The target is a cupin type-2 domain-containing protein from a tapeworm of the family Diphyllobothriidae, and the sequence used here may be a single domain of it.

Target sequence: MWYVCANHKLFQLKCVLKTCPEVFNDEEARAAHSLSQHGIDIQEDVLARIPSLFQGYSCIPYTFNPGMVFGEHSHNVDKKDVVVSGELEFTMYGETVVLKDGDTLVVPKGVRHAAKVVGSRPVEFFDATKN

The site consists mostly of β-strands, with a helical segment at one side. The binder is an antibody Fv, whose heavy and light chain residues are marked HC and LC and numbered sequentially along each chain.

Starting design: VH: QVQLQQSGTELMRPGASVKISCKAFGYIEPGDAINWMKQRPGQGLDWIGYIDLRSGETTNNRKFKGKATLTVDRSSSTAYMELSSLTSEDSAVYYCARSPPGGNGMDYWGQGTLVTVSA VL: DIVLTQSPTYLAVSLGQRATISCRASESLRYKVGSFLHWYQQKPGQPPKLLIYRASYLQSGIPARFSGSGSRTDFTLTINPVETDDVATYYCQQNLKTPWTFGSGTKLEIK

The predicted pose of the binder on its target:
């Protein structure tokens, strides 16, 4: 599996606070609960975790508008990415997936891949390059 | 690596039009845009607009509506800005600059083109 | 249009000391991941050069003595220590909303 889904449950999403038993049917409800009941902004929590997720990497933020298409290409360095917000359609190894809030992926150097911003929200995302 | 080369100094009369070029060298990525800025002597910078190098789509500052027209020649990776109905207020240095997609500013700039409008 | 107000207009700093330049936006420049505020250096006869993007990220090739901070409406460029090569005019710029706008500039001199 070349990507990690932060919200992998098919039917319900767990509260971001491990000691809270609440579950949700959609990300909007989960985010509203997290903020109102725990004072946790999910996007800020993801941003605060970036240094620990990508130790040894140089991270750069990007905001890509809906409809942006990145045709098939490769890099001469290994990369890790995290989608902070939005929906990013990503194609690699002949497989296409839509990455969402908190999802991460690894792109090995030399591997061909493509991406497209789908949905109506901009994609907020960190691109990390190994030092 | 991207390098932007602008056309040379223009000495113009009022009422004329001038077309300034900005040629991009290096790899052009999808969503790369060329921005244009005006800077009068000893003054700050006014953003004129940008043009997507591949699609030719523009976004323009209304302050320059009817004054500046942005175009692109995709085969030569060259952006153009045409200034019409020149007056002394158009005397300035004009810069082109690349902005990649992603919101991180303008990372490569041309050397500037001086336009002088005098009777 | 988003107005960027820089202060001071002129700044004289001794070699080796800290220079601090402020930029205040007429409305918040924050959207989701961060702020859409960038800093440029311009020396006479030269184009602007990008120093800091997204308020606090150092552009490749720029010395670490340049740093940026701030969020929403209040932003700061810091040069520490100031060197003779830093004599220039500094501009902040926003690209959150079109038209993109620049601050009026801060001219740094060595006293």
């Amino acid at each position: 599996m070349w990507y990690v889904c932060a919200n992998h449950k098919l039917f319900q999403l767990k509260c971001v606070l491990k000691t809270c038993p609440e579950v949700f049917n959609d990300e909007e409800a989960r985010a509203a609960h997290s903020l109102s009941q725990h004072g946790i902004d999910i996007q800020e929590d993801v941003l605060a975790r970036i240094p620990s997720l990508f130790q040894g990497y140089s991270c750069i933020p990007y905001t890509f508008n809906p409809g942006m298409v990145f045709g098939e290409h490769s890099h001469n360095v290994d990369k890790k990415d995290v989608v902070v917000s939005g929906e990013l359609e990503f194609t690699m190894y002949g497989e296409t997936v839509v990455l969402k809030d908190g999802d991460t992926l690894v792109v090995p150097k030399g591997v061909r891949h493509a991406a497209k911003v789908v949905g109506s929200r901009p994609v907020e995302f960190f691109d990390a390059t190994k030092n | 690596q991207v390098q932007l080369q602008q056309s040379g100094t223009e000495l113009m009369r009022p009422g004329a039009s001038v077309k300034i070029s900005c040629k991009a060298f290096g790899y052009i990525e999808p969503g790369d845009a060329i921005n244009w800025m005006k800077q009068r002597p000893g003054q700050g910078l006014d953003w004129i607009g940008y043009i997507d190098l591949r699609s030719g789509e523009t976004t323009n500052n209304r302050k320059f509506k009817g004054k500046a027209t942005l175009t692109v020649d995709r085969s030569s990776s060259t952006a153009y800005m045409e200034l019409s109905s020149l007056t002394s207020e158009d005397s300035a240095v004009y810069y082109c600059a690349r902005s990649p997609p992603g919101g991180n500013g303008m990372d490569y700039w041309g050397q500037g083109t001086l336009v002088t409008v005098s009777a | 249009d988003i107005v960027l107000t820089q202060s001071p207009t002129y700044l004289a700093v001794s070699l080796g000391q800290r220079a601090t330049i402020s930029c205040r936006a007429s409305e918040s420049l924050r959207y989701k991941v961060g702020s859409f505020l960038h800093w440029y250096q311009q020396k006479p006869g030269q184009p602007p050069k990008l120093l800091i993007y997204r308020a606090s990220y150092l552009q490749s090739g720029i010395p670490a003595r340049f740093s940026g901070s701030g969020s929403r409406t209040d932003f700061t460029l810091t040069i520490n220590p100031v060197e003779t090569d830093d004599v220039a005019t500094y501009y902040c710029q926003q690209n959150l909303k079109t038209p993109w706008t620049f601050g009026s500039g801060t001219k740094l001199e060595i006293k």

Nothing here was measured: all structures and outcomes come from a structure prediction model. In the starting design, CDR-H3 lies along target P61 to M68, CDR-L2 and a neighbouring framework residue meet target I60, P61 and T63, and CDR-L1 reaches target E44, L47, V84 and E124. Each variant is built on, and compared with, the best design so far, called the current lead.

The first variant, LC R30→V, replaces a CDR-L1 arginine that forms a salt bridge with target E44. Predicted affinity decreases, and the starting design remains the lead. The model cannot place the variant with confidence, but valine is short and uncharged, so loss of the ion pair is the likely cost.

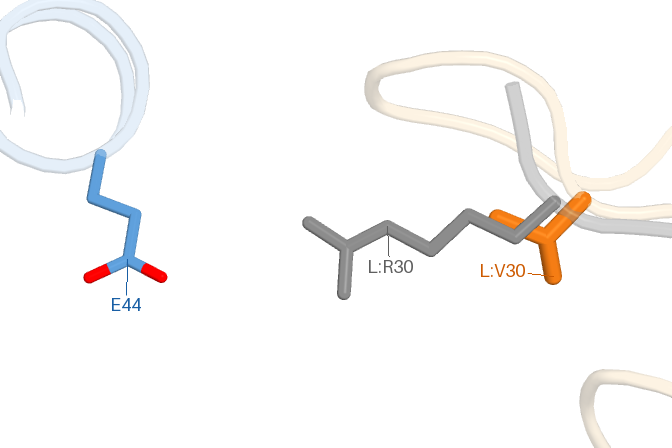
LC R30→V beside target E44, with the old side chain in gray, the new one in orange and target residues in blue. Only one of the repeated predictions is pictured each time, with dashes for its possible hydrogen bonds; the description keeps to bonds found in a majority of the models.

HC G103→E puts an acidic side chain on a CDR-H3 glycine that only grazes target T63. The variant comes out far behind in the prediction, with no reliable binding mode. The loop may need glycine's small size or backbone freedom here, or the negative charge may be unwelcome.

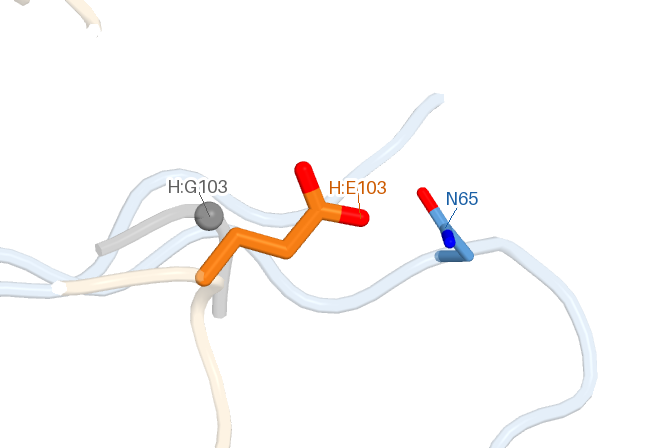
HC G103→E, shown with target N65.

LC V33, in CDR-L1, rests against target L47, V84 and E124. With LC V33→T the modelled interaction gets weaker, and the binder's position becomes uncertain. Threonine has nearly the shape of valine but trades a methyl group for a hydroxyl, which suggests that this partly hydrophobic patch prefers a nonpolar partner.

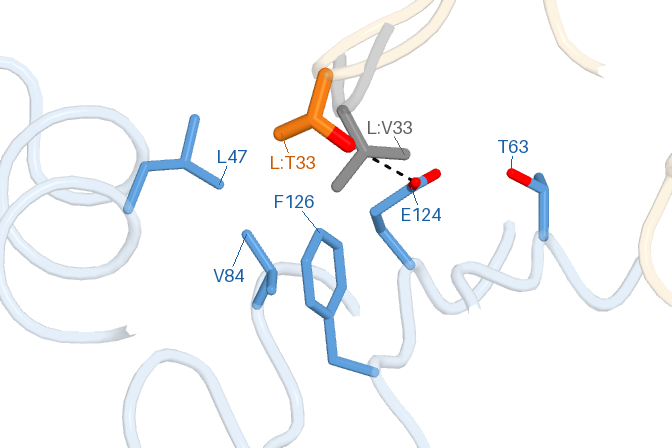
LC V33→T among target L47, T63, V84, E124 and F126.

LC Y53→F removes the hydroxyl from a framework tyrosine that packs against target I60. Predicted affinity increases, and the substitution is carried forward. Phenylalanine keeps the same contact, so the contacts alone do not explain the gain. A wholly nonpolar ring may simply be a better neighbour for isoleucine.

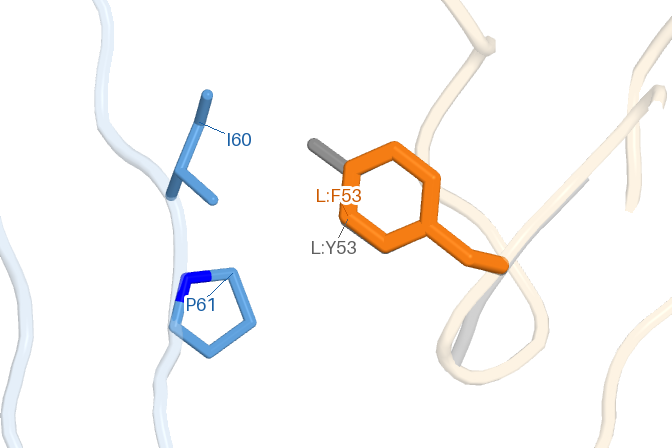
LC Y53→F next to target I60 and P61.

LC V33→F enlarges the valine, which in the current lead touches target Q43 as well as L47, V84 and E124. The prediction is essentially unchanged, and valine stays. The ring keeps target Q43, V84 and E124, gives up L47, and reaches E27 and V46. The patch appears to accept a larger nonpolar group, with the new packing perhaps only making up for what is lost.

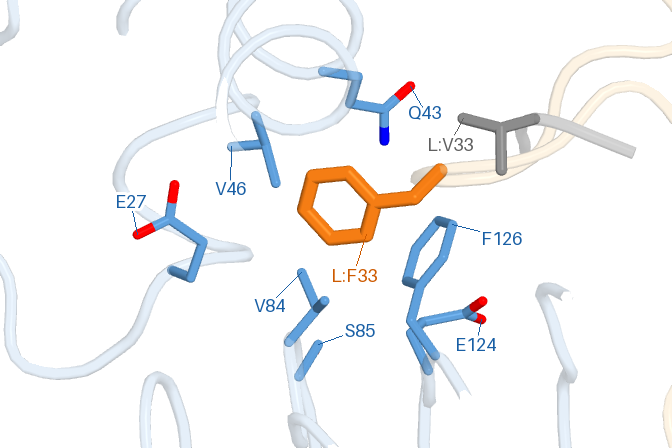
LC V33→F with target E27, Q43, V46, V84, S85, E124 and F126.

LC V33→K places a positive charge at the same position, amid target Q43, L47, V84 and E124. This variant is expected to be a much weaker binder, and no dependable complex emerges. Although target E124 might seem to offer a salt bridge, the result agrees with that for threonine: a polar group is probably costly beside the target's leucine and valine.

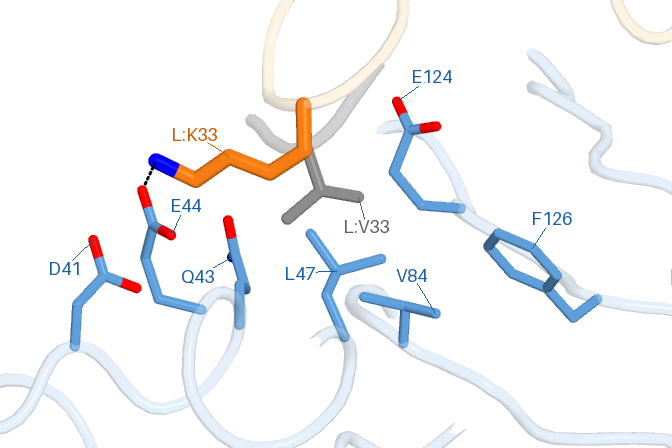
LC V33→K with target D41, Q43, E44, L47, V84, E124 and F126.

LC L96→R changes a CDR-L3 leucine that has no consistent contact with the target. The variant comes out level with the current lead in the prediction and is not kept. Arginine finds no stable partner either, although LC Y31 picks up a contact with target T63. The position seems too remote from the target for this change to matter.

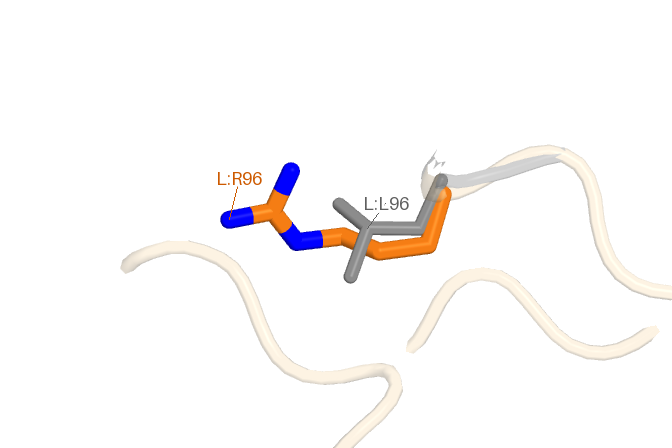
LC L96→R, with the old binder laid onto the new pose and no target residue close enough to draw.

HC G102, in CDR-H3, makes a backbone-to-backbone hydrogen bond with target T63. HC G102→M leaves the design far less likely to bind, by the model, which settles on no clear arrangement of the complex. Such a bond needs the main chains to approach closely, and a side chain may obstruct that approach or alter the shape of the loop.

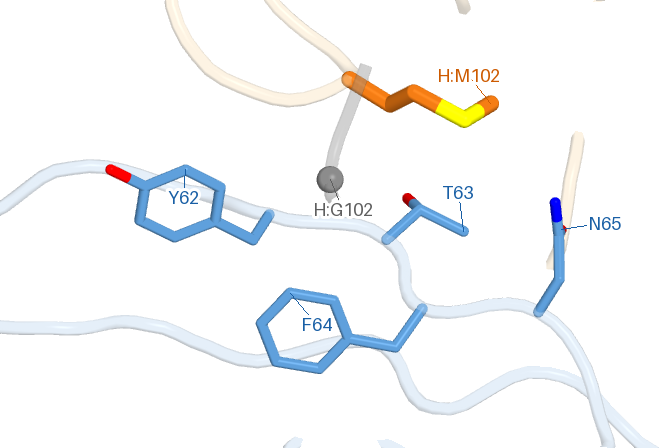
HC G102→M alongside target Y62, T63, F64 and N65.

HC G103→D tries a shorter acid at the glycine that brushes target T63. Predicted affinity decreases sharply, and the pose is unresolved. Aspartate thus fares like glutamate. Because both add charge as well as bulk, these variants cannot tell a dislike of acids from a need for glycine.

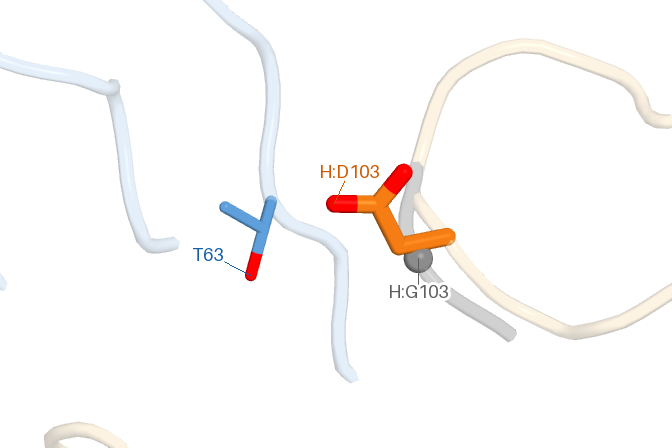
HC G103→D near target T63.

HC P101→Q replaces the CDR-H3 proline that lies against target F64 and M68. The variant comes out behind in the prediction. Glutamine touches the same residues, and LC V33 gains a contact with target F126, so no lost contact accounts for the drop. Proline may help by stiffening the loop, or by offering a nonpolar surface to these hydrophobic side chains.

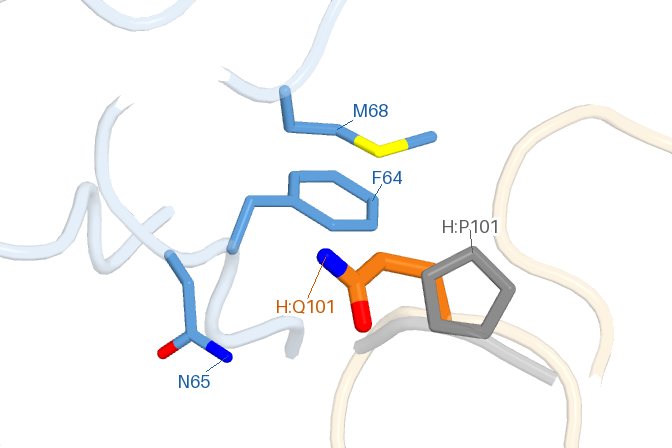
HC P101→Q with target F64, N65 and M68.

HC N104→G removes a CDR-H3 side chain that hydrogen-bonds to the backbone of target P61. The modelled interaction gets much weaker, and the binder is no longer docked convincingly. The asparagine probably anchors the loop to this strand, and another glycine following HC G102 and G103 may also make the loop too flexible.

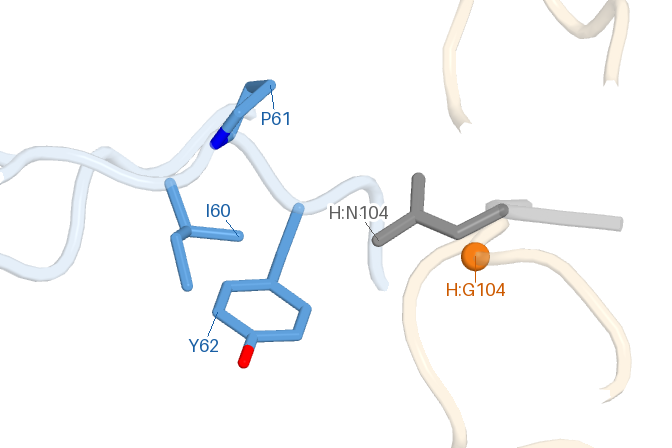
HC N104→G beside target I60, P61 and Y62.

HC G31→Y adds an aromatic ring to a CDR-H1 glycine that has only marginal contact with target M68. The variant is expected to be a stronger binder and becomes the current lead, retaining LC Y53→F. The tyrosine packs against target M68 and F70 and hydrogen-bonds to the backbone of V69. It appears to fill unused space, with a ring suited to the hydrophobic side chains and a hydroxyl able to pair with the main chain.

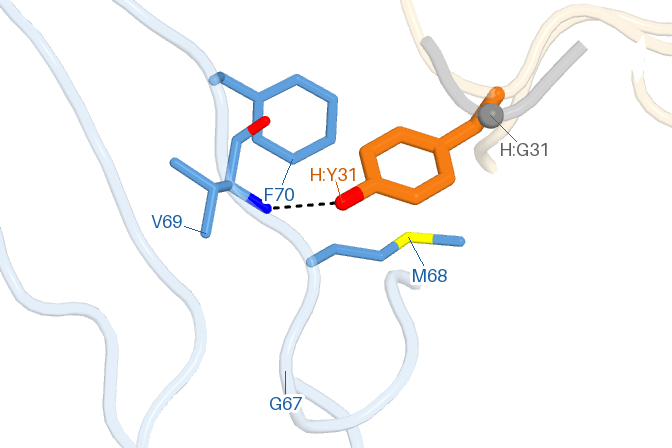
HC G31→Y with target G67, M68, V69 and F70.

LC Y31→G makes the opposite exchange in CDR-L1, removing a tyrosine that lies against target P122 and E124. This variant comes out ahead in the prediction, and the substitution joins the lead. The glycine scarcely touches target E124, but its neighbours shift. LC K32 is no longer close to the like charge of target R121, and it now hydrogen-bonds to target Q43 and packs against Q43 and S85, while LC V33 leaves target L47. The likely explanation is that removing the ring lets the loop settle where its lysine is better accommodated.

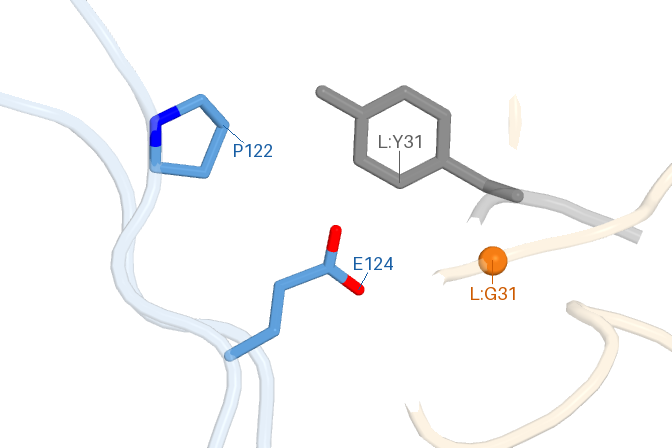
LC Y31→G near target P122 and E124.

LC V33→L lengthens the valine, which now sits against target P61, V84, E124, F125 and F126. Predicted affinity decreases, so valine is retained. Leucine touches the same residues, and the contacts do not account for the difference. Size alone is a doubtful explanation, since phenylalanine was tolerated before the loop shifted, but valine's compact, branched shape may fit the present arrangement better.

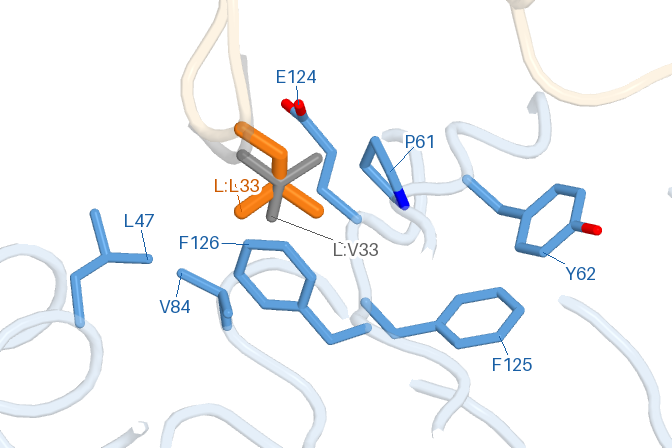
LC V33→L among target L47, P61, Y62, V84, E124, F125 and F126.

HC G102→L puts a branched side chain on the glycine whose backbone pairs with that of target T63. By the model, the variant is much less likely to bind. Leucine packs against target T63, but the backbone hydrogen bond is gone. HC P101 also loses target M68, and HC Y31 loses its bond to the target V69 backbone while gaining contact with F64. Taken with the methionine result, this suggests that a bulky side chain here displaces CDR-H3 and disturbs the surrounding interface.

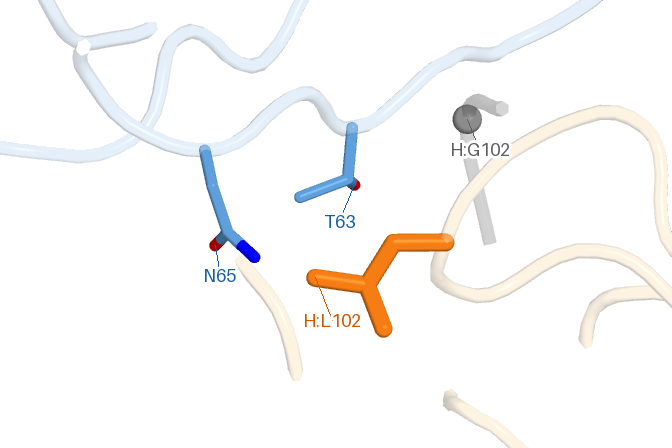
HC G102→L with target T63 and N65, the old binder being laid onto the new pose.

LC Y57→R replaces a CDR-L2 tyrosine that packs against target P61. The modelled interaction becomes far weaker, and the model yields no trustworthy pose. Aromatic rings pack well against proline, and a flexible, charged arginine is probably a poor substitute on this nonpolar surface.

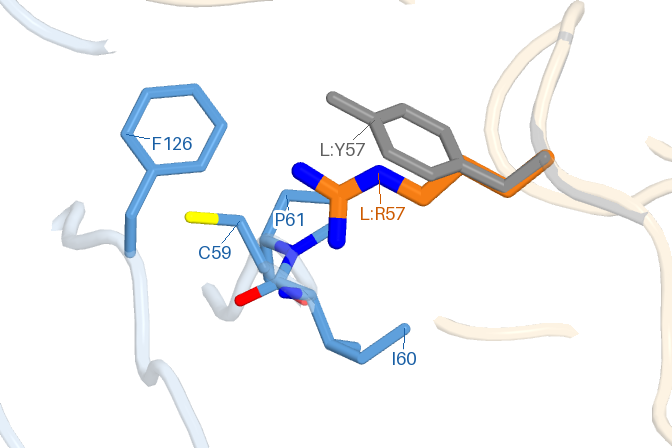
LC Y57→R with target C59, I60, P61 and F126, the variant being laid onto the earlier design's pose.

The best design overall carries LC Y53→F + HC G31→Y + LC Y31→G. It comes out far ahead of the starting design in the prediction, and its interface is modelled with confidence.

Final design: VH: QVQLQQSGTELMRPGASVKISCKAFGYIEPYDAINWMKQRPGQGLDWIGYIDLRSGETTNNRKFKGKATLTVDRSSSTAYMELSSLTSEDSAVYYCARSPPGGNGMDYWGQGTLVTVSA VL: DIVLTQSPTYLAVSLGQRATISCRASESLRGKVGSFLHWYQQKPGQPPKLLIFRASYLQSGIPARFSGSGSRTDFTLTINPVETDDVATYYCQQNLKTPWTFGSGTKLEIK

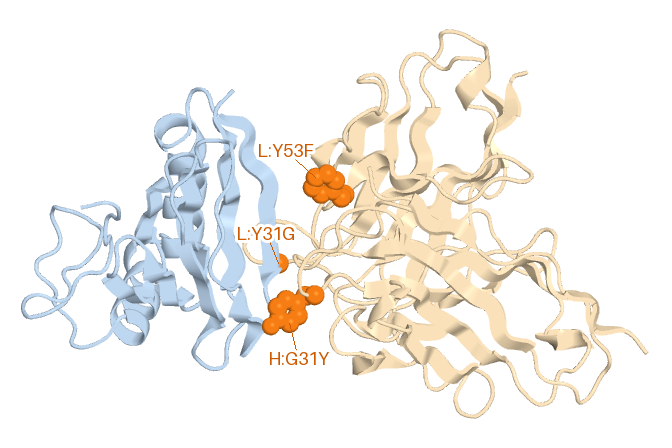
The whole final complex, with the target in pale blue, the binder in pale orange and the side chains that differ from the start as orange spheres.

For this target, the predictions favor a binder that follows the stretch from target I60 to F70 closely. In CDR-H3 this means proline at HC 101 against target F64 and M68, glycine at HC 102 for backbone pairing with target T63, glycine at HC 103, and asparagine at HC 104 to bond with the target P61 backbone. Aromatic residues are favored on either side: tyrosine at HC 31 for target M68, V69 and F70, phenylalanine at LC 53 for target I60, and tyrosine at LC 57 for target P61. LC F36 and R54 also contact target T63, but were not varied.

In CDR-L1, the predictions favor arginine at LC 30 opposite target E44, glycine over tyrosine at LC 31, which seems to let LC K32 reach target Q43, and a nonpolar residue at LC 33 against target V84, with no tested replacement improving on valine. They argue against bulk at HC 102, acids at HC 103, polar or charged groups at LC 33, arginine at LC 57, and removal of the side chains that tie HC 104 and LC 30 to the target.